User: The target is a DUF4783 domain-containing protein from Reichenbachiella.

Target sequence: MKKSLLLAFTFLIALASYGQSTTDNVKLAMNAGSAKELIKYFNEVTELKIDDAGANYSKIQAESVLREFFQQNQVENFDYIHKGSSPEGLKYNIGMYNAKSGTYRVVILLKEVKGEYVVDTMNFNRE

Starting minibinder: MIEEVRELVRIAKRYAEESDDERILEEVRNAIRREILEILRRVGDGNLRAIAEMVDGEKRGGMSPRASLKELAFFLNAYLMFAEKVERMRQ

Modelled complex:
């Protein structure tokens, strides 16, 4: 019984960890207002735009852009309002980024790279 | 399909920005929803179905036709970005 319970408990913990997706982790990082946490889930080069201004950035460049954005737009809440996917493995998610400075709708495209989802595109659009 | 959705985005934006006639705005919202459903019959894309359902919820919730058209323009445009990337992956 004791060994069986330990194995079952370990298996349940592993299942819970396995259920933590890139989509979930991006939400956590957004709600933390942490550029450092957010870029952990970015591709090596990611298209990042804020109100149509932006480019394809490396992780380091994206971190700088995001740090400035989060400083000027301190998050109160981020949550998804739409989640979509394709059979080809692309995901597109739309969230609402609420800050005292204003509200942005965020379009996020995720793609699978070597078995993991990474952010390919992130566009912030002021409402 | 992509070009059809692109045209719907243009129509939604144009009327939301330029029309002052709420009856016309309501008719355009209904027409765009019908066109989305027509596309769905051919393509069967759950993401487009979600957009059509969003319009239904907005109507039940009493959202103005202008606000609904702004929502349509945004969500259809986001779908276009996605659909274009999917199309390139199929190449």
């Amino acid at each position: 019984m004791k060994k069986s319970l330990l194995l079952a408990f370990t298996f349940l913990i592993a299942l819970a960890s396995y259920g933590q997706s890139t989509t979930d982790n991006v939400k956590l990082a957004m709600n933390a207002g942490s550029a450092k946490e957010l870029i952990k889930y970015f591709n090596e080069v990611t298209e990042l735009k804020i109100d149509d201004a932006g480019a394809n950035y490396s992780k380091i460049q994206a971190e700088s852009v995001l740090r400035e954005f989060f400083q000027q737009n301190q998050v109160e809440n981020f949550d998804y309002i739409h989640k979509g996917s394709s059979p080809e493995g692309l995901k597109y998610n739309i969230g609402m980024y609420n800050a005292k400075s204003g509200t942005y709708r965020v379009v996020i495209l995720l793609k699978e790279v070597k078995g993991e989802y990474v952010v390919d595109t992130m566009n912030f659009n002021r409402e | 399909m992509i070009e059809e959705v692109r045209e719907l985005v243009r129509i939604a934006k144009r009327y939301a920005e330029e029309s002052d006639d709420e009856r016309i705005l309501e008719e355009v919202r209904n027409a765009i929803r019908r066109e989305i459903l027509e596309i769905l019959r051919r393509v069967g894309d759950g993401n487009l179905r979600a957009i059509a359902e969003m319009v239904d919820g907005e109507k039940r919730g009493g959202m103005s036709p202008r606000a609904s058209l702004k929502e349509l323009a945004f969500f259809l445009n986001a779908y276009l970005m996605f659909a274009e990337k999917v199309e390139r992956m199929r190449q």

Advisor: All structures and binding effects here are computed predictions, not experimental findings.

User: How do the binder substitutions Asn47→Glu, Glu71→Arg and Ala78→Thr change affinity for the target?

Advisor: They are predicted to lower it sharply, so the starting design remains the incumbent, the best so far. In that design, Asn47 on helix 3 hydrogen-bonds to the backbone of target Ser85 and rests against target Tyr92. On helix 5, Glu71 forms a salt bridge with target Arg105, and Ala78 sits against target Tyr92 and Val107.

The mutant has no reliable bound pose. Glutamate lacks asparagine's hydrogen-bond donor, arginine could repel target Arg105, and threonine may crowd alanine's site, but these effects cannot be separated.

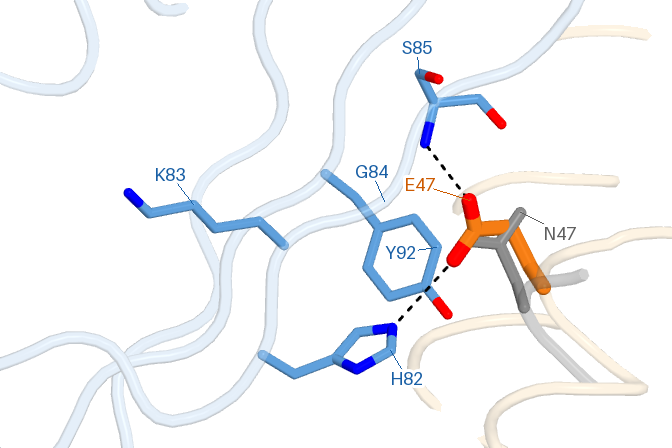
Asn47→Glu, with the old side chain gray, the new one orange, and target His82, Lys83, Gly84, Ser85 and Tyr92 blue. In every panel, a dashed line is a polar contact in that particular model; the text follows the consensus of the predictions, so the two can differ.

User: Does Val86→Leu reduce how well the binder holds onto the target?

Advisor: No, the predicted hold becomes firmer, and this mutant becomes the incumbent. Val86 on helix 5 touches target Leu90, whereas leucine meets target Ser86 and Glu88. Its extra length probably helps it reach this loop and strand end. Elsewhere, binder Met54 gains contact with target His82, and binder Phe74 leaves target Asn125.

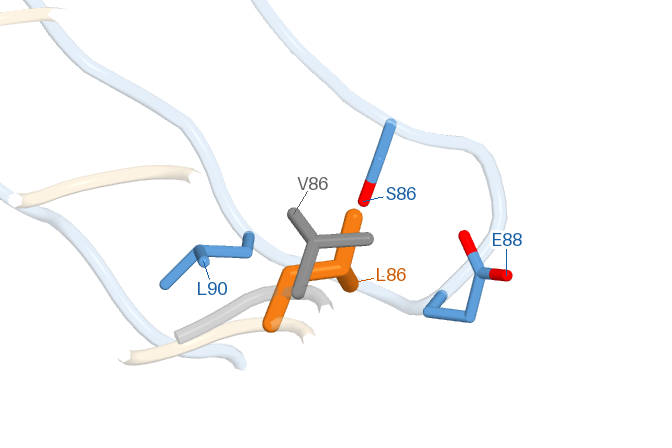
Val86→Leu beside target Ser86, Glu88 and Leu90.

User: Describe how the Met89→Leu mutant binds compared with the incumbent.

Advisor: It is predicted to bind more weakly, so methionine stays. Met89 on helix 5 lies against target Glu88 and Leu90, while leucine keeps only Leu90. A longer, flexible side chain may follow this surface better than a branched one.

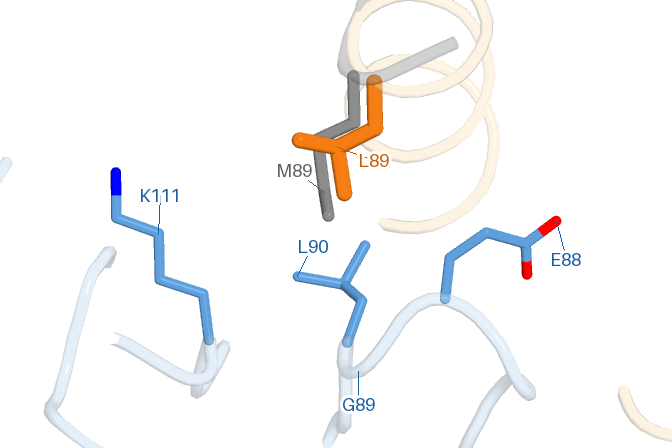
Met89→Leu beside target Glu88, Gly89, Leu90 and Lys111.

User: Does Ile51→Tyr enhance binding?

Advisor: No, it greatly reduces predicted binding and is dropped. Ile51 on helix 3 only grazes target His82 and Tyr92, and with tyrosine the binder cannot be placed with confidence. There may be too little room for a large ring.

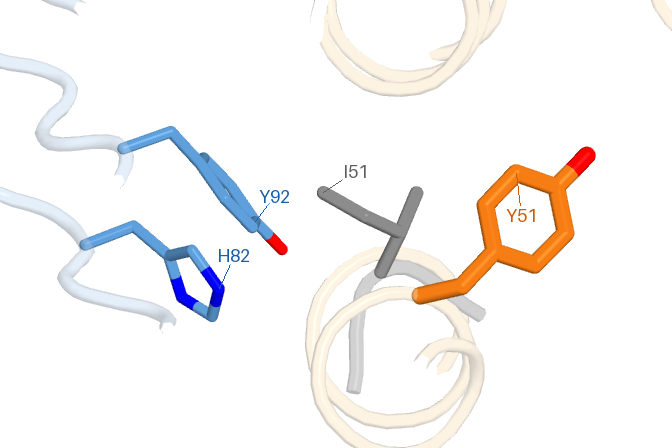
Ile51→Tyr near target His82 and Tyr92.

User: Tighter or looser binding after Phe74→Val and Phe75→Tyr?

Advisor: Tighter, as modelled, and both helix 5 substitutions join the incumbent. Phe74 contacts target Ile94, Arg105 and Val107, while the smaller valine keeps only Ile94. Tyr75 retains phenylalanine's contacts with target Ile81 and Ile94 and adds His82. Binder Ala78 and Tyr79 settle against target Tyr92, and binder Met54 loses target His82.

Tyrosine plausibly suits this patch by offering a ring to the isoleucines and a polar tip near the histidine, though neither substitution can take the credit alone.

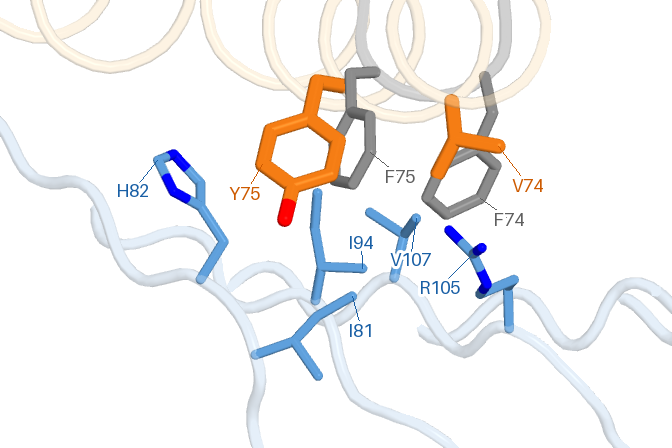
Phe74→Val and Phe75→Tyr with target Ile81, His82, Ile94, Arg105 and Val107.

User: How do Ala50→His and Ala78→Trp change affinity?

Advisor: They are expected to lower it greatly, so the incumbent stands. Ala50 on helix 3 just brushes target His82, while Ala78 nestles among target Tyr92, Ile94 and Val107. No convincing complex emerges for the mutant. Tryptophan probably overfills a space suited to a methyl group, although histidine may contribute.

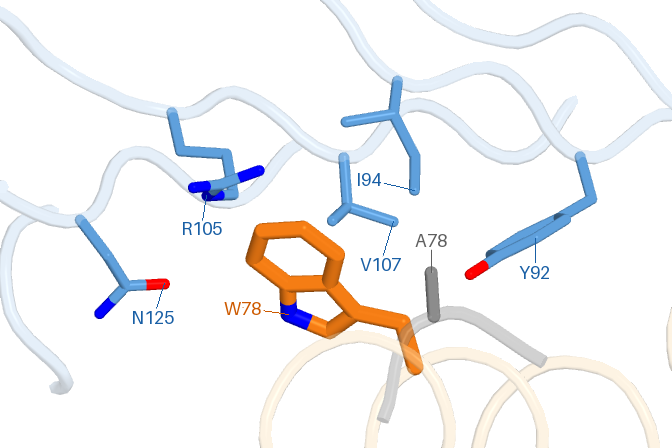
Ala78→Trp with target Tyr92, Ile94, Arg105, Val107 and Asn125.

User: Do Ala78→Gly and Tyr79→Phe weaken the binder's hold?

Advisor: Yes, the predicted hold is much reduced, and neither is kept. Both helix 5 residues touch target Tyr92 in the incumbent, and the mutant's placement is uncertain. Glycine removes a packing methyl group and tends to loosen helices, while phenylalanine removes a hydroxyl. Either could matter.

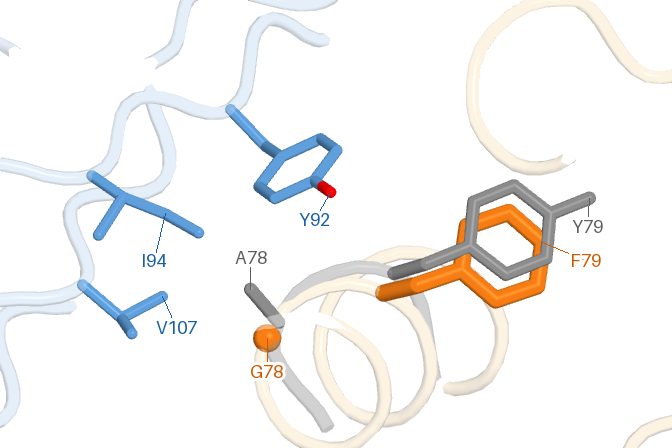
Ala78→Gly and Tyr79→Phe with target Tyr92, Ile94 and Val107.

User: Describe how the mutant with Ile36→Val and Leu86→Val compares with the incumbent.

Advisor: Its computed binding is far weaker, so it is set aside. Ile36 on helix 2 has no lasting target contact, and Leu86 meets target Ser86 and Glu88. The mutant lacks a dependable pose. Undoing the earlier gain at position 86 probably hurts, and trimming Ile36 might disturb the binder's own packing.

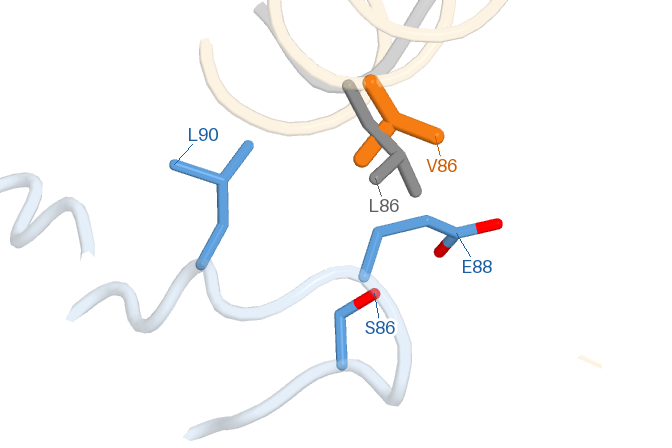
Leu86→Val beside target Ser86, Glu88 and Leu90.

User: Does combining Arg23→Glu, Ile39→Leu and Ile51→Val enhance binding?

Advisor: No, predicted binding falls steeply, and the incumbent stays. Arg23 and Ile39 on helix 2 do not consistently touch the target, and Ile51 only skims target Tyr92. No trustworthy pose results, and these contacts do not explain the loss.

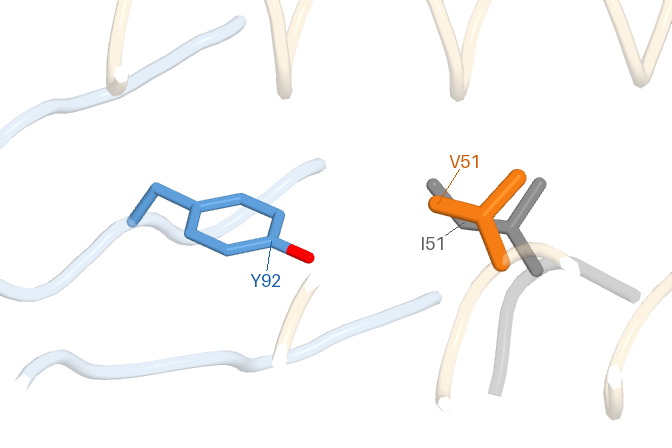
Ile51→Val near target Tyr92.

User: Tighter or looser after Asn47→Gln and Leu86→Lys?

Advisor: Much looser in the prediction, so both are discarded. Asn47 bonds to the backbone of target Ser85, and Leu86 lies against target Ser86 and Glu88, but the mutant has no well-defined placement. Glutamine may be too long for that hydrogen bond, and lysine may pack poorly despite the acidic neighbor. Their effects are not separated.

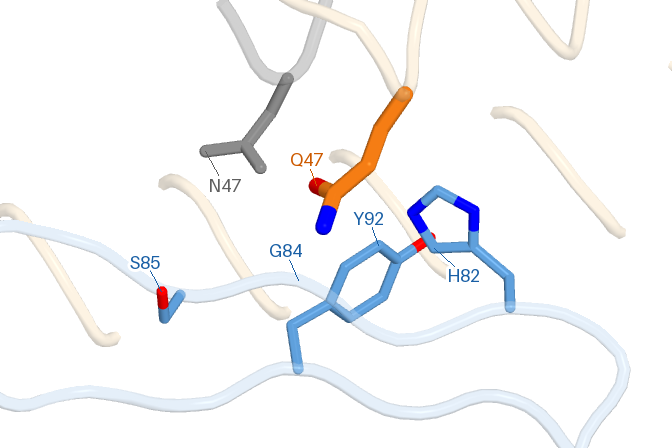
Asn47→Gln with target His82, Gly84, Ser85 and Tyr92.

User: How do Ile51→Val, Met54→Ala and Ser64→Pro change affinity?

Advisor: They are predicted to raise it greatly, and all three enter the incumbent. On helix 3, Val51 lightly touches target His82 as well as Tyr92, and Ala54 grazes that histidine where methionine has no steady contact. Loop position 64 stays off the interface.

Elsewhere, binder Met81 gains target Leu109, binder Phe82 gains target Lys91, and binder Lys85 gains target Leu90. Binder Asn47 and Tyr79 ease away from target Tyr92, and binder Val74 from target Ile94. Smaller helix 3 side chains may let helix 5 seat better, and proline may stiffen the loop. No single substitution earns the credit, especially as Val51 also appears in a losing mutant.

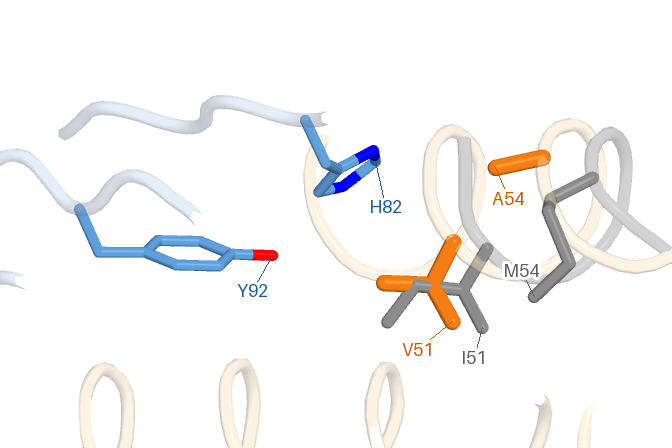
Ile51→Val and Met54→Ala near target His82 and Tyr92.

User: Do Val28→Ala, Ala78→Gly and Tyr79→Phe reduce the hold on the target?

Advisor: Yes, the modelled hold is far weaker, and none is retained. Val28 on helix 2 makes no regular target contact, Ala78 fits against target Tyr92, Ile94 and Val107, and binder Tyr79 now only brushes target Tyr92. The pose is again unresolved, which suggests the repeated substitutions at 78 and 79 are involved.

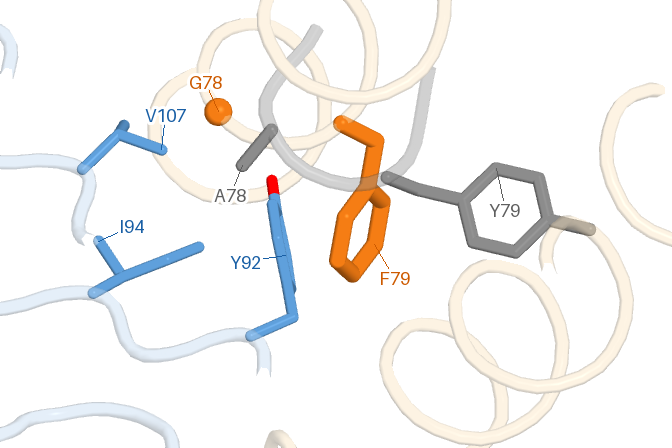
Ala78→Gly and Tyr79→Phe facing target Tyr92, Ile94 and Val107.

User: Describe how Ala78→Gly alone compares with the incumbent.

Advisor: It is predicted to bind far more weakly, so alanine stays. Glycine loses target Ile94 and scarcely reaches target Tyr92 and Val107. Binder Tyr75 also loses target His82, and binder Met81 loses target Val107 and Leu109.

Binder Asn47 gains a hydrogen bond to target His82 and contact with target Tyr92, and binder Ala50 meets the same histidine, but these evidently do not compensate. Alanine's methyl group appears to help seat helix 5.

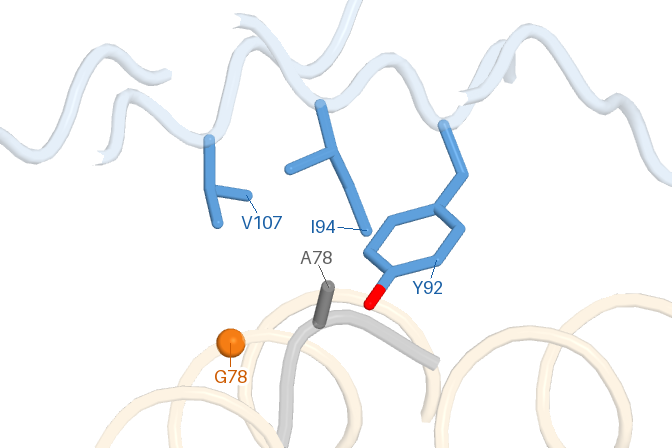
Ala78→Gly with target Tyr92, Ile94 and Val107.

User: Does Leu37→Lys enhance binding?

Advisor: No, it sharply reduces expected binding and is rejected. Leu37 on helix 2 has no persistent target contact, and the mutant finds no reliable pose. Interface contacts offer no explanation, though a charge in place of leucine could disrupt the binder's fold.

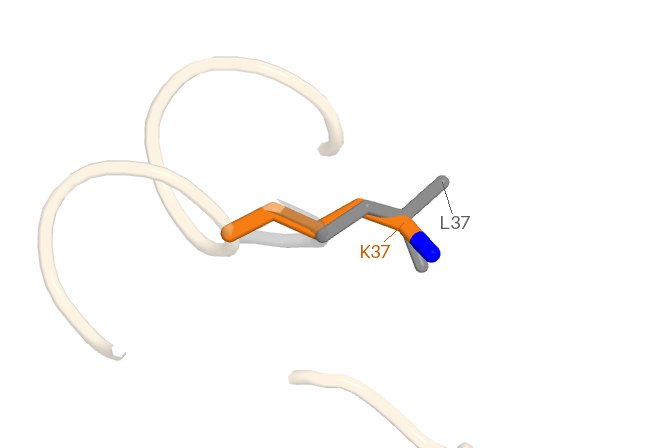
Leu37→Lys, with no target residue close enough to draw.

User: Tighter or looser after Glu17→Ala, Asp20→Glu and Glu26→Asp?

Advisor: Far looser by prediction, leaving the incumbent unchanged. These residues lie on helix 1, a loop and helix 2, respectively, and none steadily engages the target. The mutant's pose is uncertain, for reasons the contacts do not reveal.

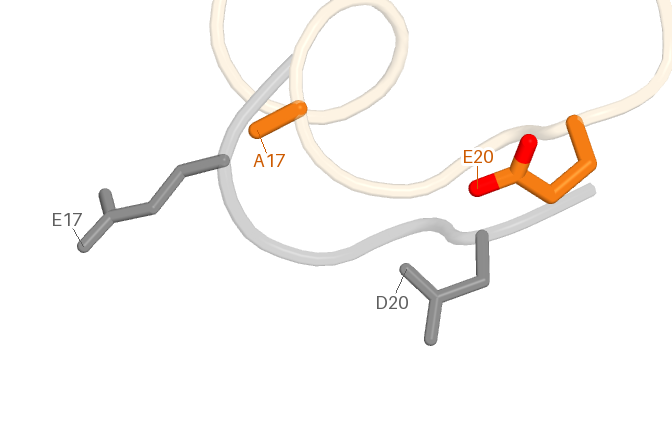
Glu17→Ala and Asp20→Glu, with no target residue close enough to draw.

User: How does Tyr75→Arg change affinity?

Advisor: It is predicted to lower it greatly, so tyrosine is kept. Tyr75 on helix 5 presses against target Ile81, His82 and Ile94, which arginine only skims. Binder Asn47 regains target Tyr92, while binder Phe82 loses target Lys91. A flexible, charged chain seems a poor replacement for a ring on this largely nonpolar patch.

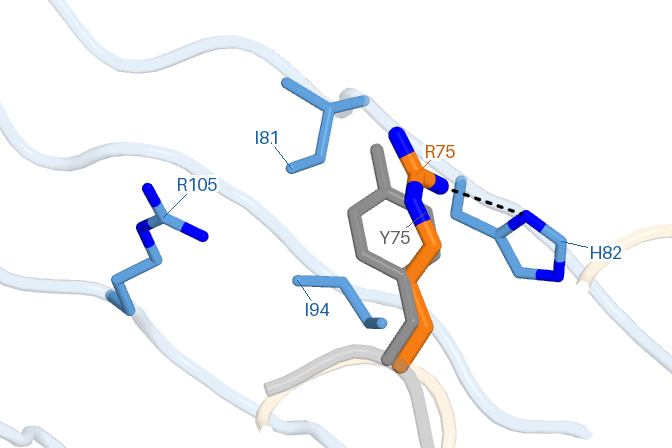
Tyr75→Arg with target Ile81, His82, Ile94 and Arg105.

User: Does Tyr79→Phe alone reduce the binder's hold?

Advisor: Yes, the computed hold is greatly reduced, and the incumbent stands. Tyr79 on helix 5 has only glancing contact with target Tyr92, yet removing its hydroxyl leaves no confident placement. That light contact does not explain so large an effect.

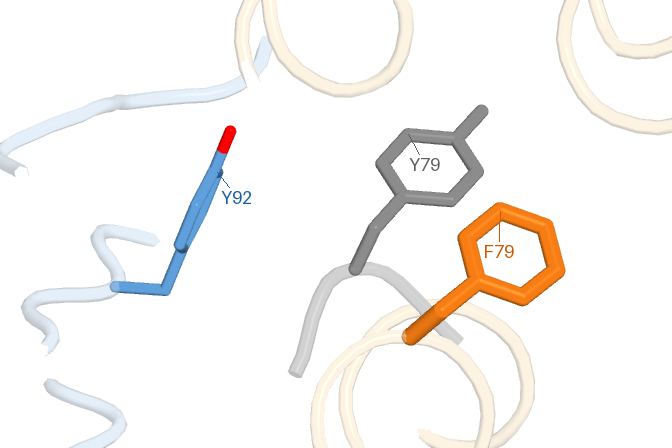
Tyr79→Phe near target Tyr92.

User: Which design is best overall, and what does this target want from a binder?

Advisor: The best carries Ile51→Val, Met54→Ala, Ser64→Pro, Phe74→Val, Phe75→Tyr and Val86→Leu. It is predicted to bind far better than the start, with a confidently modelled interface.

Final sequence: MIEEVRELVRIAKRYAEESDDERILEEVRNAIRREILEILRRVGDGNLRAVAEAVDGEKRGGMPPRASLKELAVYLNAYLMFAEKLERMRQ

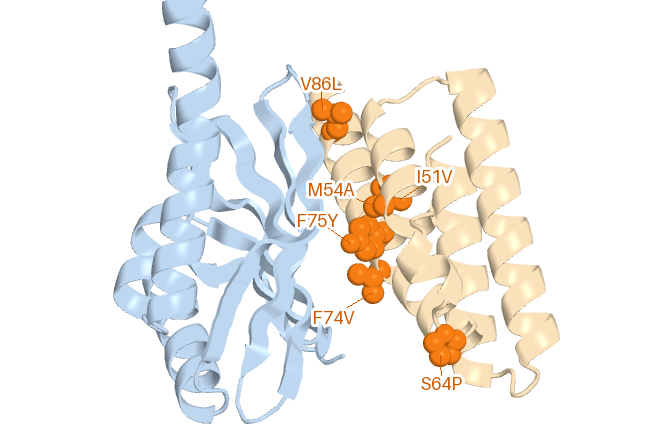
The final complex, with the target pale blue, the binder pale orange and side chains that differ from the start as orange spheres.

The predictions favor helix 5 lying across the target's largely hydrophobic strands. Binder position 75 suits an aromatic ring against target Ile81, His82 and Ile94, and position 78 suits alanine against target Tyr92, Ile94 and Val107. Tyrosine is preferred at binder position 79, as are leucine at 86 and methionine at 89, the latter two beside target Leu90. Binder Met81 covers target Val107, Leu109 and Asn123, and binder Phe82 covers target Ser85, Ser86, Leu90, Lys91 and Tyr92, though neither position is varied.

Polar contacts surround this packing. Binder Asn47 bonds to the backbone of target Ser85, and binder Glu71, Lys85 and Arg90 form salt bridges with target Arg105, Asp120 and Glu88, respectively. None is tested alone, and binder Glu71 also lies near the like-charged target Glu127.

The predictions also favor smaller side chains at binder positions 51 and 54 together with proline at 64. They disfavor tyrosine at 51, arginine at 75, glycine and probably bulk at 78, phenylalanine at 79 and leucine at 89. Even away from the interface, lysine at binder position 37 carries a large predicted cost.